The target is a CAP domain-containing protein from Micromonosporaceae.

Target sequence: MTENKALTAAARTHSAWMAQTGTFSHTGNAGSNFVARAKAAGYAKPSAENIAYGYRTADTVVQGWMNSTGHRTNILNCKSTTVGVGVVFSASGTPYYTQDFGF

Starting nanobody sequence, numbered sequentially like the target: QVQLQESGGGLVQAGGSLRLSCVASGRTFRIDSAVWFRQAPGKERKFVAAILGGITNYAESVKGRFTISRDNAKNTVHLQMNSLKPEDTAVYYCHSDDLDYYEGYWGKGTQVTVSS

Structure prediction before any mutation:
Amino acid sequence: MTENKALTAAARTHSAWMAQTGTFSHTGNAGSNFVARAKAAGYAKPSAENIAYGYRTADTVVQGWMNSTGHRTNILNCKSTTVGVGVVFSASGTPYYTQDFGF
Amino acid sequence: QVQLQESGGGLVQAGGSLRLSCVASGRTFRIDSAVWFRQAPGKERKFVAAILGGITNYAESVKGRFTISRDNAKNTVHLQMNSLKPEDTAVYYCHSDDLDYYEGYWGKGTQVTVSS
Repeated sequence: MTENKALTAAARTHSAWMAQTGTFSHTGNAGSNFVARAKAAGYAKPSAENIAYGYRTADTVVQGWMNSTGHRTNILNCKSTTVGVGVVFSASGTPYYTQDFGF
Repeated sequence: QVQLQESGGGLVQAGGSLRLSCVASGRTFRIDSAVWFRQAPGKERKFVAAILGGITNYAESVKGRFTISRDNAKNTVHLQMNSLKPEDTAVYYCHSDDLDYYEGYWGKGTQVTVSS
């Protein structure tokens, strides 16, 4: 999988919104879902999204996603060709993670 | 339709213990990850504990006192709360991610009250 700058921007923006508002959800600013956020960032064909909260390092969050059946399926989807990841820390130092995939 | 339901709250003296449970009522929704939050009156919801793929994480204020766990056979997530303090008084909510709909479910909350 190849990093995509539009997906990375969408993922960072969602993580920033979650960190700013304290809301942990796939539903984001203005009621947006990940499809709307990716398209607004310029990516036409988003495929999946994973989120996580509070984990100290990227390695621990990826391990958690890989051990979770639904999240692992999003990572291993062979139809996805691109990925973007955003992590943003809240004012209290808590990390919010978003991982967006595209076809 | 999936509903999460918390249980196990109540009134307990400081130093006591409670075990919270979070169950899903939908047959097609398996709790694979979960986050516990708590909300005291007039305060924002605060993170308590998370479990994701067996990897756990805790708020600093509850480390060593609270343990999150998942029982796959019963499709249930638990929060064992030991050495409770009056500062732990709050409504406790569970949240679990549903990737089929790219959203999550919240329970209605269970009240925990710790008296001195």

All structures and binding outcomes here are computed predictions, not measurements.

The first step, D32->E/G53->W, weakens the modelled interaction. In the starting binder, D32 in CDR1 hydrogen-bonds to target S68 and the T69 backbone, while the backbone of G53 in CDR2 bonds to target N67. The variant cannot be placed reliably. Tryptophan may crowd this close approach, but the step does not separate the two mutations.

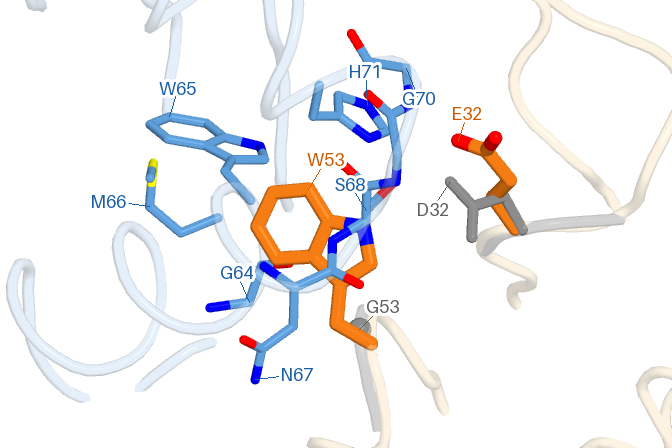
D32->E/G53->W overlaid on the parent pose near target N67, S68 and T69, with old side chains gray, new ones orange and target residues blue. In every panel, a dashed line is a polar contact in that particular model; the text counts only contacts that most of the models share.

D32->Y/G53->H is inferior by the score to the parent sequence, which is still the starting design. Rings replace both small residues facing target N67 to T69, plausibly disturbing their hydrogen bonds, although the new contacts are uncertain.

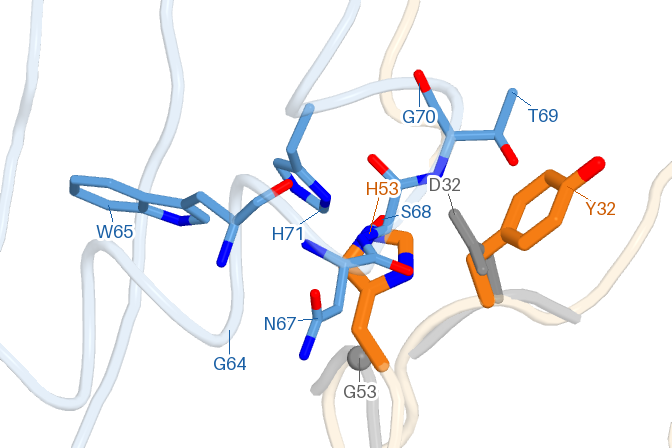
D32->Y/G53->H overlaid on the parent pose beside target N67, S68 and T69.

With L52->F/Y102->N, the modelled interaction gets weaker. Binder L52 lies against target Y55, G64, W65 and H71. Binder Y102, in CDR3, rests on target H26, F34, A48 and E49 and hydrogen-bonds to N74. No dependable arrangement emerges for the variant. Phenylalanine could be too bulky for the leucine's site, or asparagine too small to cover the tyrosine's.

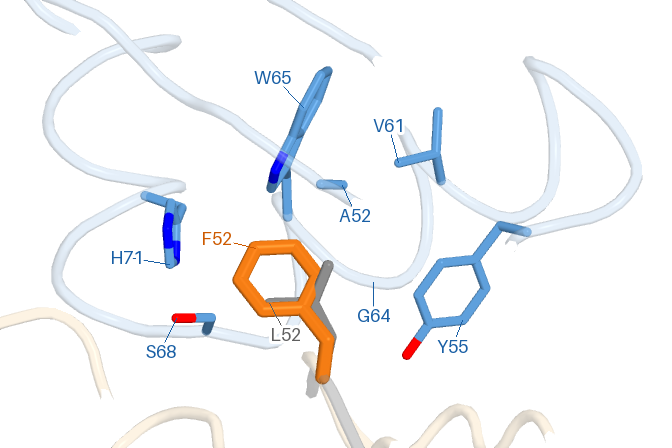
L52->F overlaid on the parent pose among target Y55, G64, W65 and H71.

L52->K/G53->H also scores as inferior to the parent sequence. Its geometry is unresolved, but lysine would bring a charge to the largely nonpolar surface around target Y55 and W65, and histidine would add bulk beside target N67. Either could be costly.

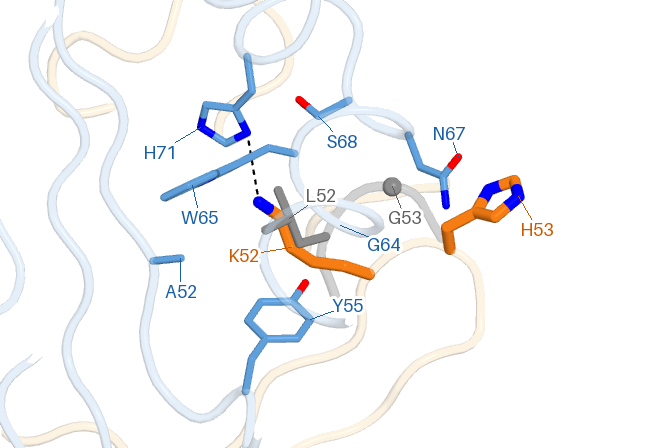
L52->K/G53->H with target Y55, W65 and N67.

The next step, I51->F/N57->K, gives a weaker modelled interaction. Binder I51 only grazes target Y55, whereas binder N57 leans on that ring and hydrogen-bonds to the target G54 backbone. Neither new side chain is located with confidence. Lysine may forfeit the bond and place a positive charge near target R56.

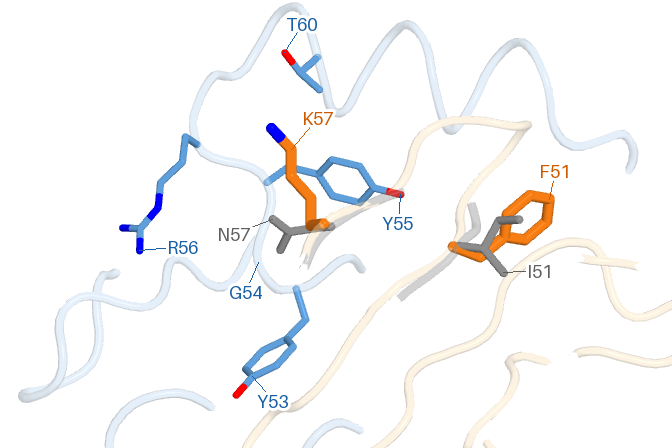
I51->F/N57->K near target G54, Y55 and R56.

On its own, G53->P is inferior by the score. The parent's glycine bonds through its backbone to target N67, and the variant has no trustworthy placement. Proline restricts backbone angles and lacks an amide hydrogen, so this part of CDR2 may need a conformation that glycine adopts more easily.

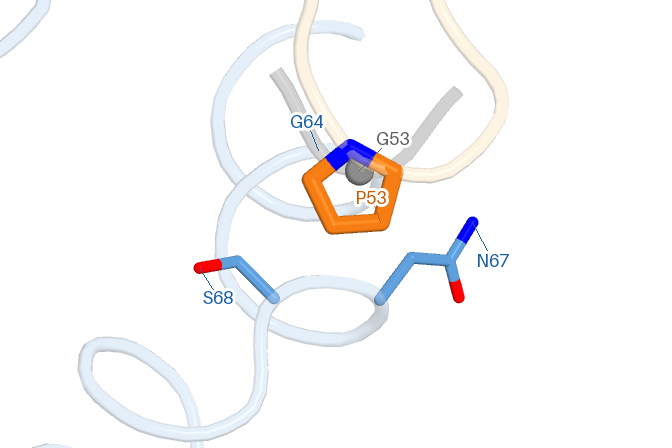
G53->P overlaid on the parent pose beside target G64, N67 and S68.

E103->N probably weakens the modelled interaction, and the parent sequence is kept. In CDR3, E103 hydrogen-bonds to target S25 and T27. The shorter, neutral asparagine might not reach them, though its position is too uncertain to tell.

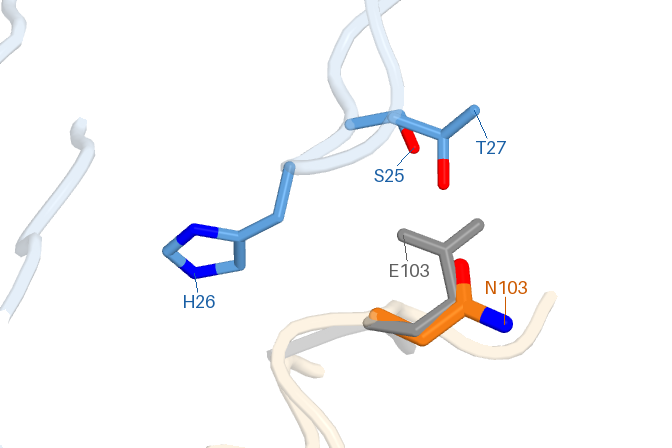
E103->N with target S25, H26 and T27.

The modelled interaction is weaker for G53->D/Y102->F. Phenylalanine keeps the ring of binder Y102 but lacks the hydroxyl that could bond to target N74, while aspartate adds size and charge near target N67. Without a reliable structure or separate tests, neither mutation can be singled out.

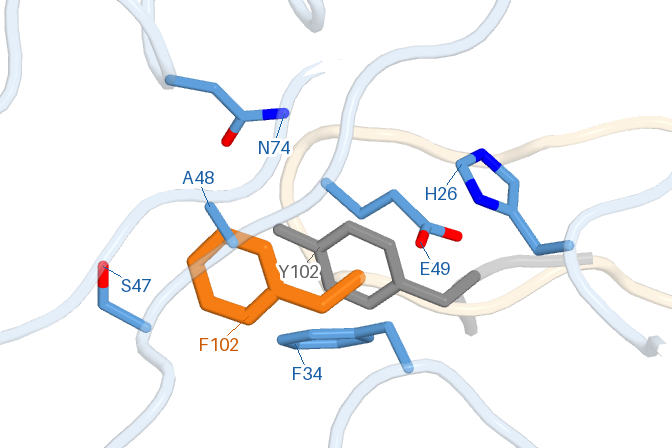
Y102->F among target H26, F34, E49 and N74.

A50->P/D97->E makes the modelled interaction stronger, and this variant becomes the parent sequence. Binder P50 sits against target Y55, as alanine did. In CDR3, D97 hydrogen-bonds to target H71, whereas E97 bonds to both H26 and H71. Binder Y102 also gains a bond to the target E49 backbone and loses contact with A48. Glutamate's extra methylene plausibly lets the carboxylate span the histidines, although proline may share the credit.

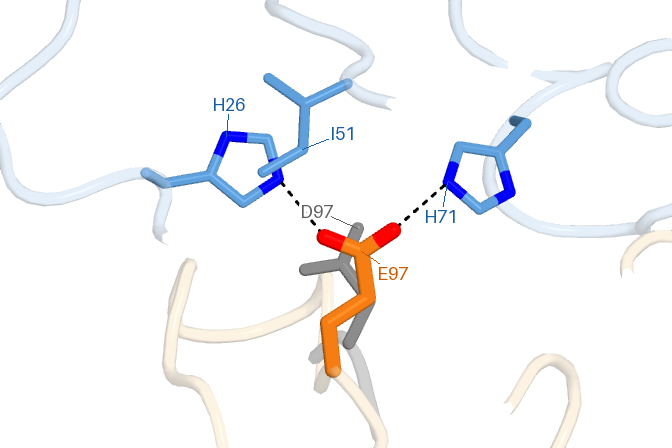
D97->E with target H26, I51 and H71.

Against this new parent, E97->N/L99->G is far inferior by the score. Binder E97 bridges target H26 and H71, and binder L99 covers both along with target G70. The variant's contacts cannot be assigned, but a shorter, uncharged residue at 97 and no side chain at 99 could undo both the bonding and the packing at this patch.

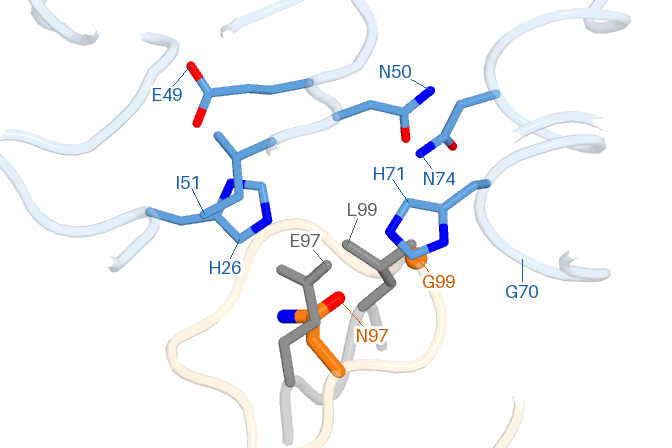
E97->N/L99->G near target H26, G70 and H71.

G53->A/L99->S leaves the modelled interaction much weaker, with no well-defined binding mode. Serine offers little of the nonpolar surface that leucine lays over target H26, G70 and H71, and even a methyl group may be unwelcome beside target N67. Their separate effects are unknown.

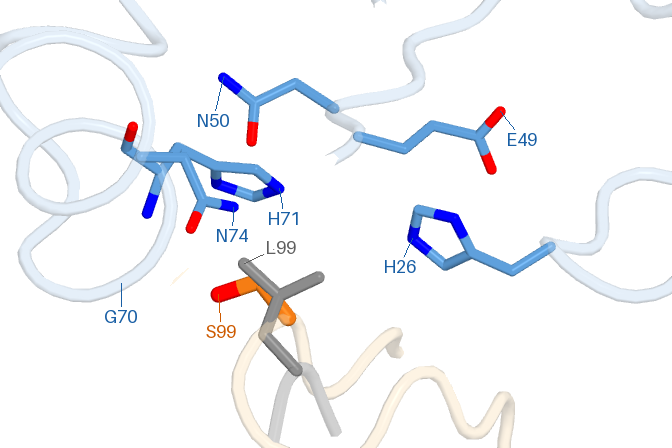
L99->S beside target H26, G70 and H71.

The single mutation S33->F proves inferior by the score. Binder S33, in CDR1, scarcely reaches target H71, while phenylalanine settles against target F24 and A52. The added contacts do not explain the loss, but they show that more packing need not improve a prediction.

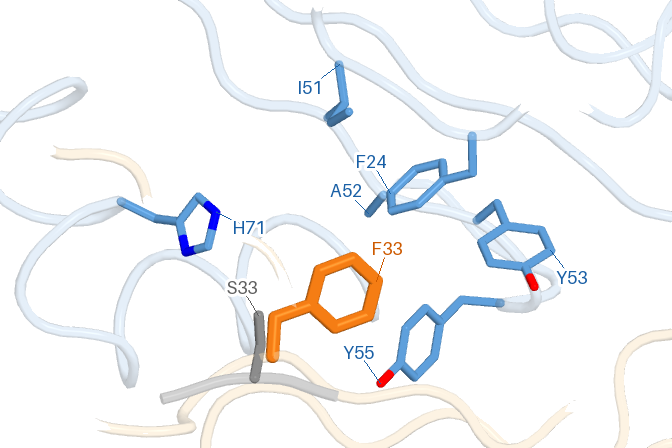
S33->F with target F24, A52 and H71.

With P50->A/I55->R, the modelled interaction gets far weaker. Binder P50 touches target Y55, and binder I55 lies along target Y55, Q63 and G64, with a backbone hydrogen bond to Y55. The variant's placement is unclear. Alanine at 50 made the same contact in the starting design, so suspicion falls on the long, charged arginine, though losing proline may also matter.

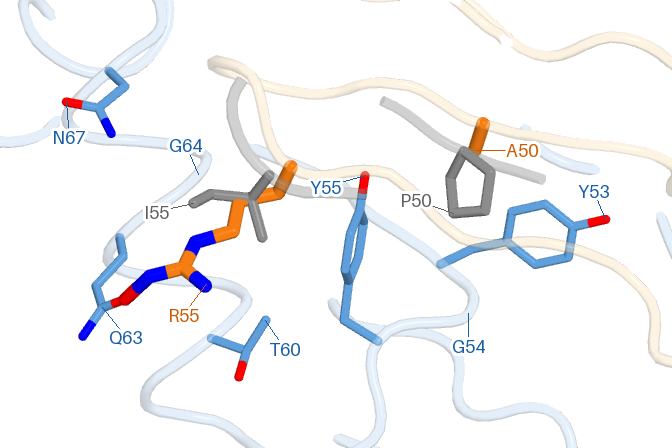
P50->A/I55->R near target Y55, Q63 and G64.

L99->I is superior by the score and is carried into the parent sequence. Leucine contacts target H26, G70 and H71, while isoleucine keeps only G70 and H71. The gain belongs to this mutation alone, yet no new contact accounts for it. Branching closer to the backbone may fit the surface better or steady CDR3 while preserving nonpolar character.

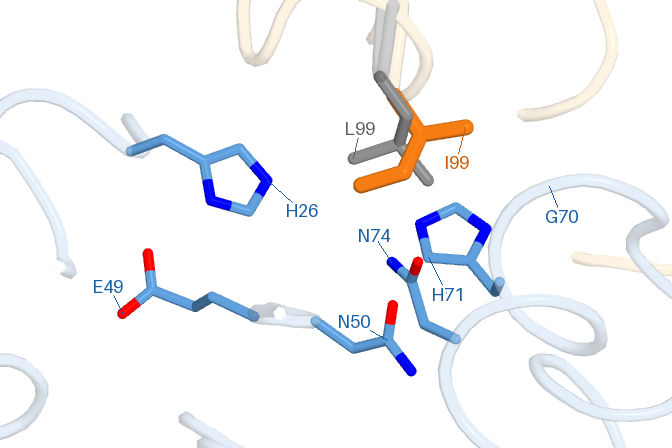
L99->I with target H26, G70 and H71.

The modelled interaction weakens greatly with I51->M/E97->Y. Binder M51, like isoleucine, only brushes target Y55. Binder Y97 contacts target F24, H26, I51 and H71 and hydrogen-bonds to H71 and the target I51 backbone, but it lacks glutamate's bond to H26. This suggests that a carboxylate bridging the histidines suits the site better than a large ring, although an effect of methionine is not excluded.

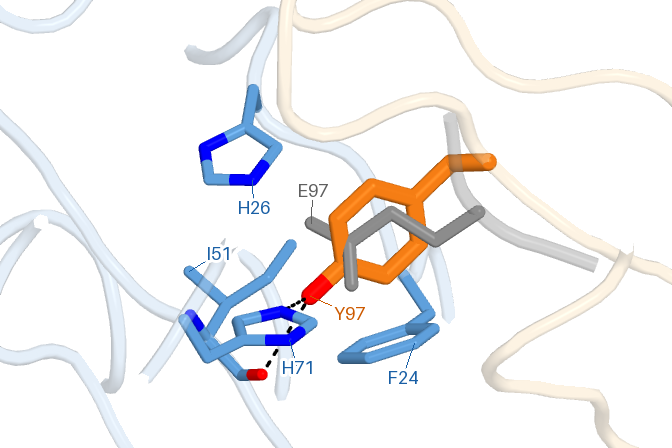
E97->Y among target F24, H26, I51 and H71.

G54->S/N57->E strengthens the modelled interaction, and both mutations join the parent sequence. Binder G54 has no persistent target contact, whereas S54 hydrogen-bonds to target N67 through both backbone and side chain. Binder E57 still rests on target Y55, but trades asparagine's bond to the target G54 backbone for packing and a salt bridge with target R56. Nearby, binder G53 loses its bond to target N67, and binder I55 shifts some packing from target Y55 to N67. The charge pairing, the serine's bonds or both could underlie the gain.

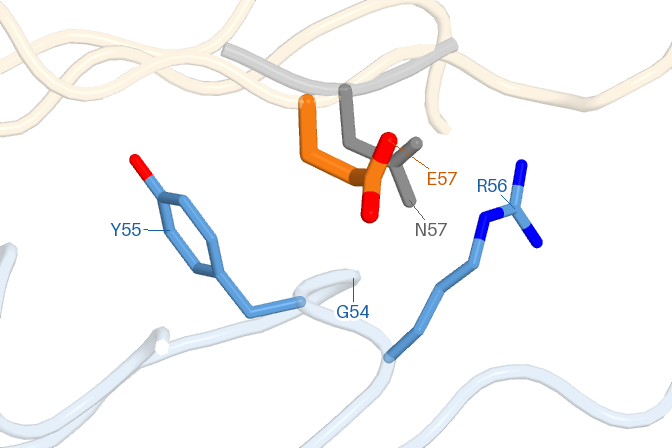
N57->E with target G54, Y55 and R56.

D32->E leaves the modelled interaction essentially unchanged and is not adopted. Both acids bond to the target T69 backbone, but glutamate exchanges aspartate's bonding and packing at target S68 for similar contacts with T69. This apparently even trade points to tryptophan as the liability in the first step, although the parent sequence differs.

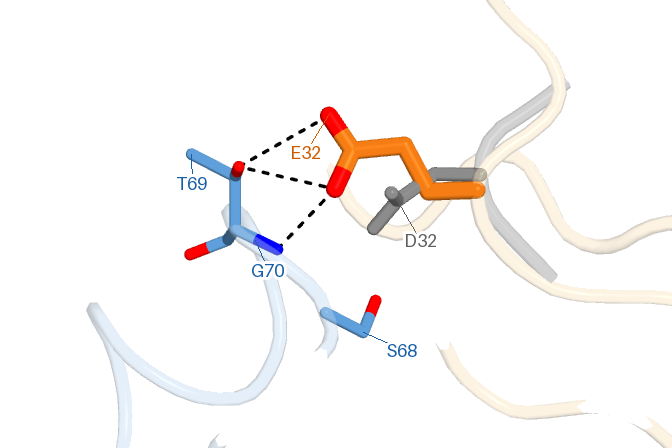
D32->E beside target S68, T69 and G70.

The best design overall carries A50->P/G54->S/N57->E/D97->E/L99->I. It is far superior to the starting nanobody by the score, and its interface is predicted with confidence.

Final sequence: QVQLQESGGGLVQAGGSLRLSCVASGRTFRIDSAVWFRQAPGKERKFVAPILGSITEYAESVKGRFTISRDNAKNTVHLQMNSLKPEDTAVYYCHSEDIDYYEGYWGKGTQVTVSS

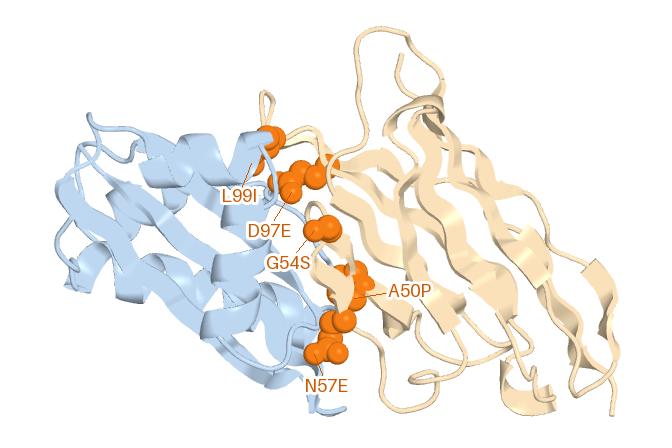
The final complex, with the target pale blue, the binder pale orange and side chains that differ from the start as orange spheres.

The predictions favor a binder whose CDR3 engages the target's histidines. Glutamate at 97 bridges target H26 and H71, isoleucine at 99 covers target G70 and H71, and tyrosine at 102 lies on target H26, F34 and E49. In CDR2, they favor nonpolar P50, L52 and I55 across target Y55 and the Q63 to N67 helix, with a small hydrogen-bonding residue at 54 for target N67 and an acid at 57 for target R56. Most of these preferences rest on paired mutations. Binder position 32 accepts either acid, and E103 is probably best retained. Among positions never varied, binder V35, F37 and F47 gather around target Y53, binder H95 meets target F24, and binder E60 forms another salt bridge with target R56.

The predictions disfavor proline at binder position 53 and phenylalanine at 33, and glycine is the safest choice at 53, since every variant replacing it scores as inferior. Less directly, they argue against positive charges at binder positions 52, 55 and 57, small residues at 99, and asparagine or tyrosine in place of the glutamate at 97.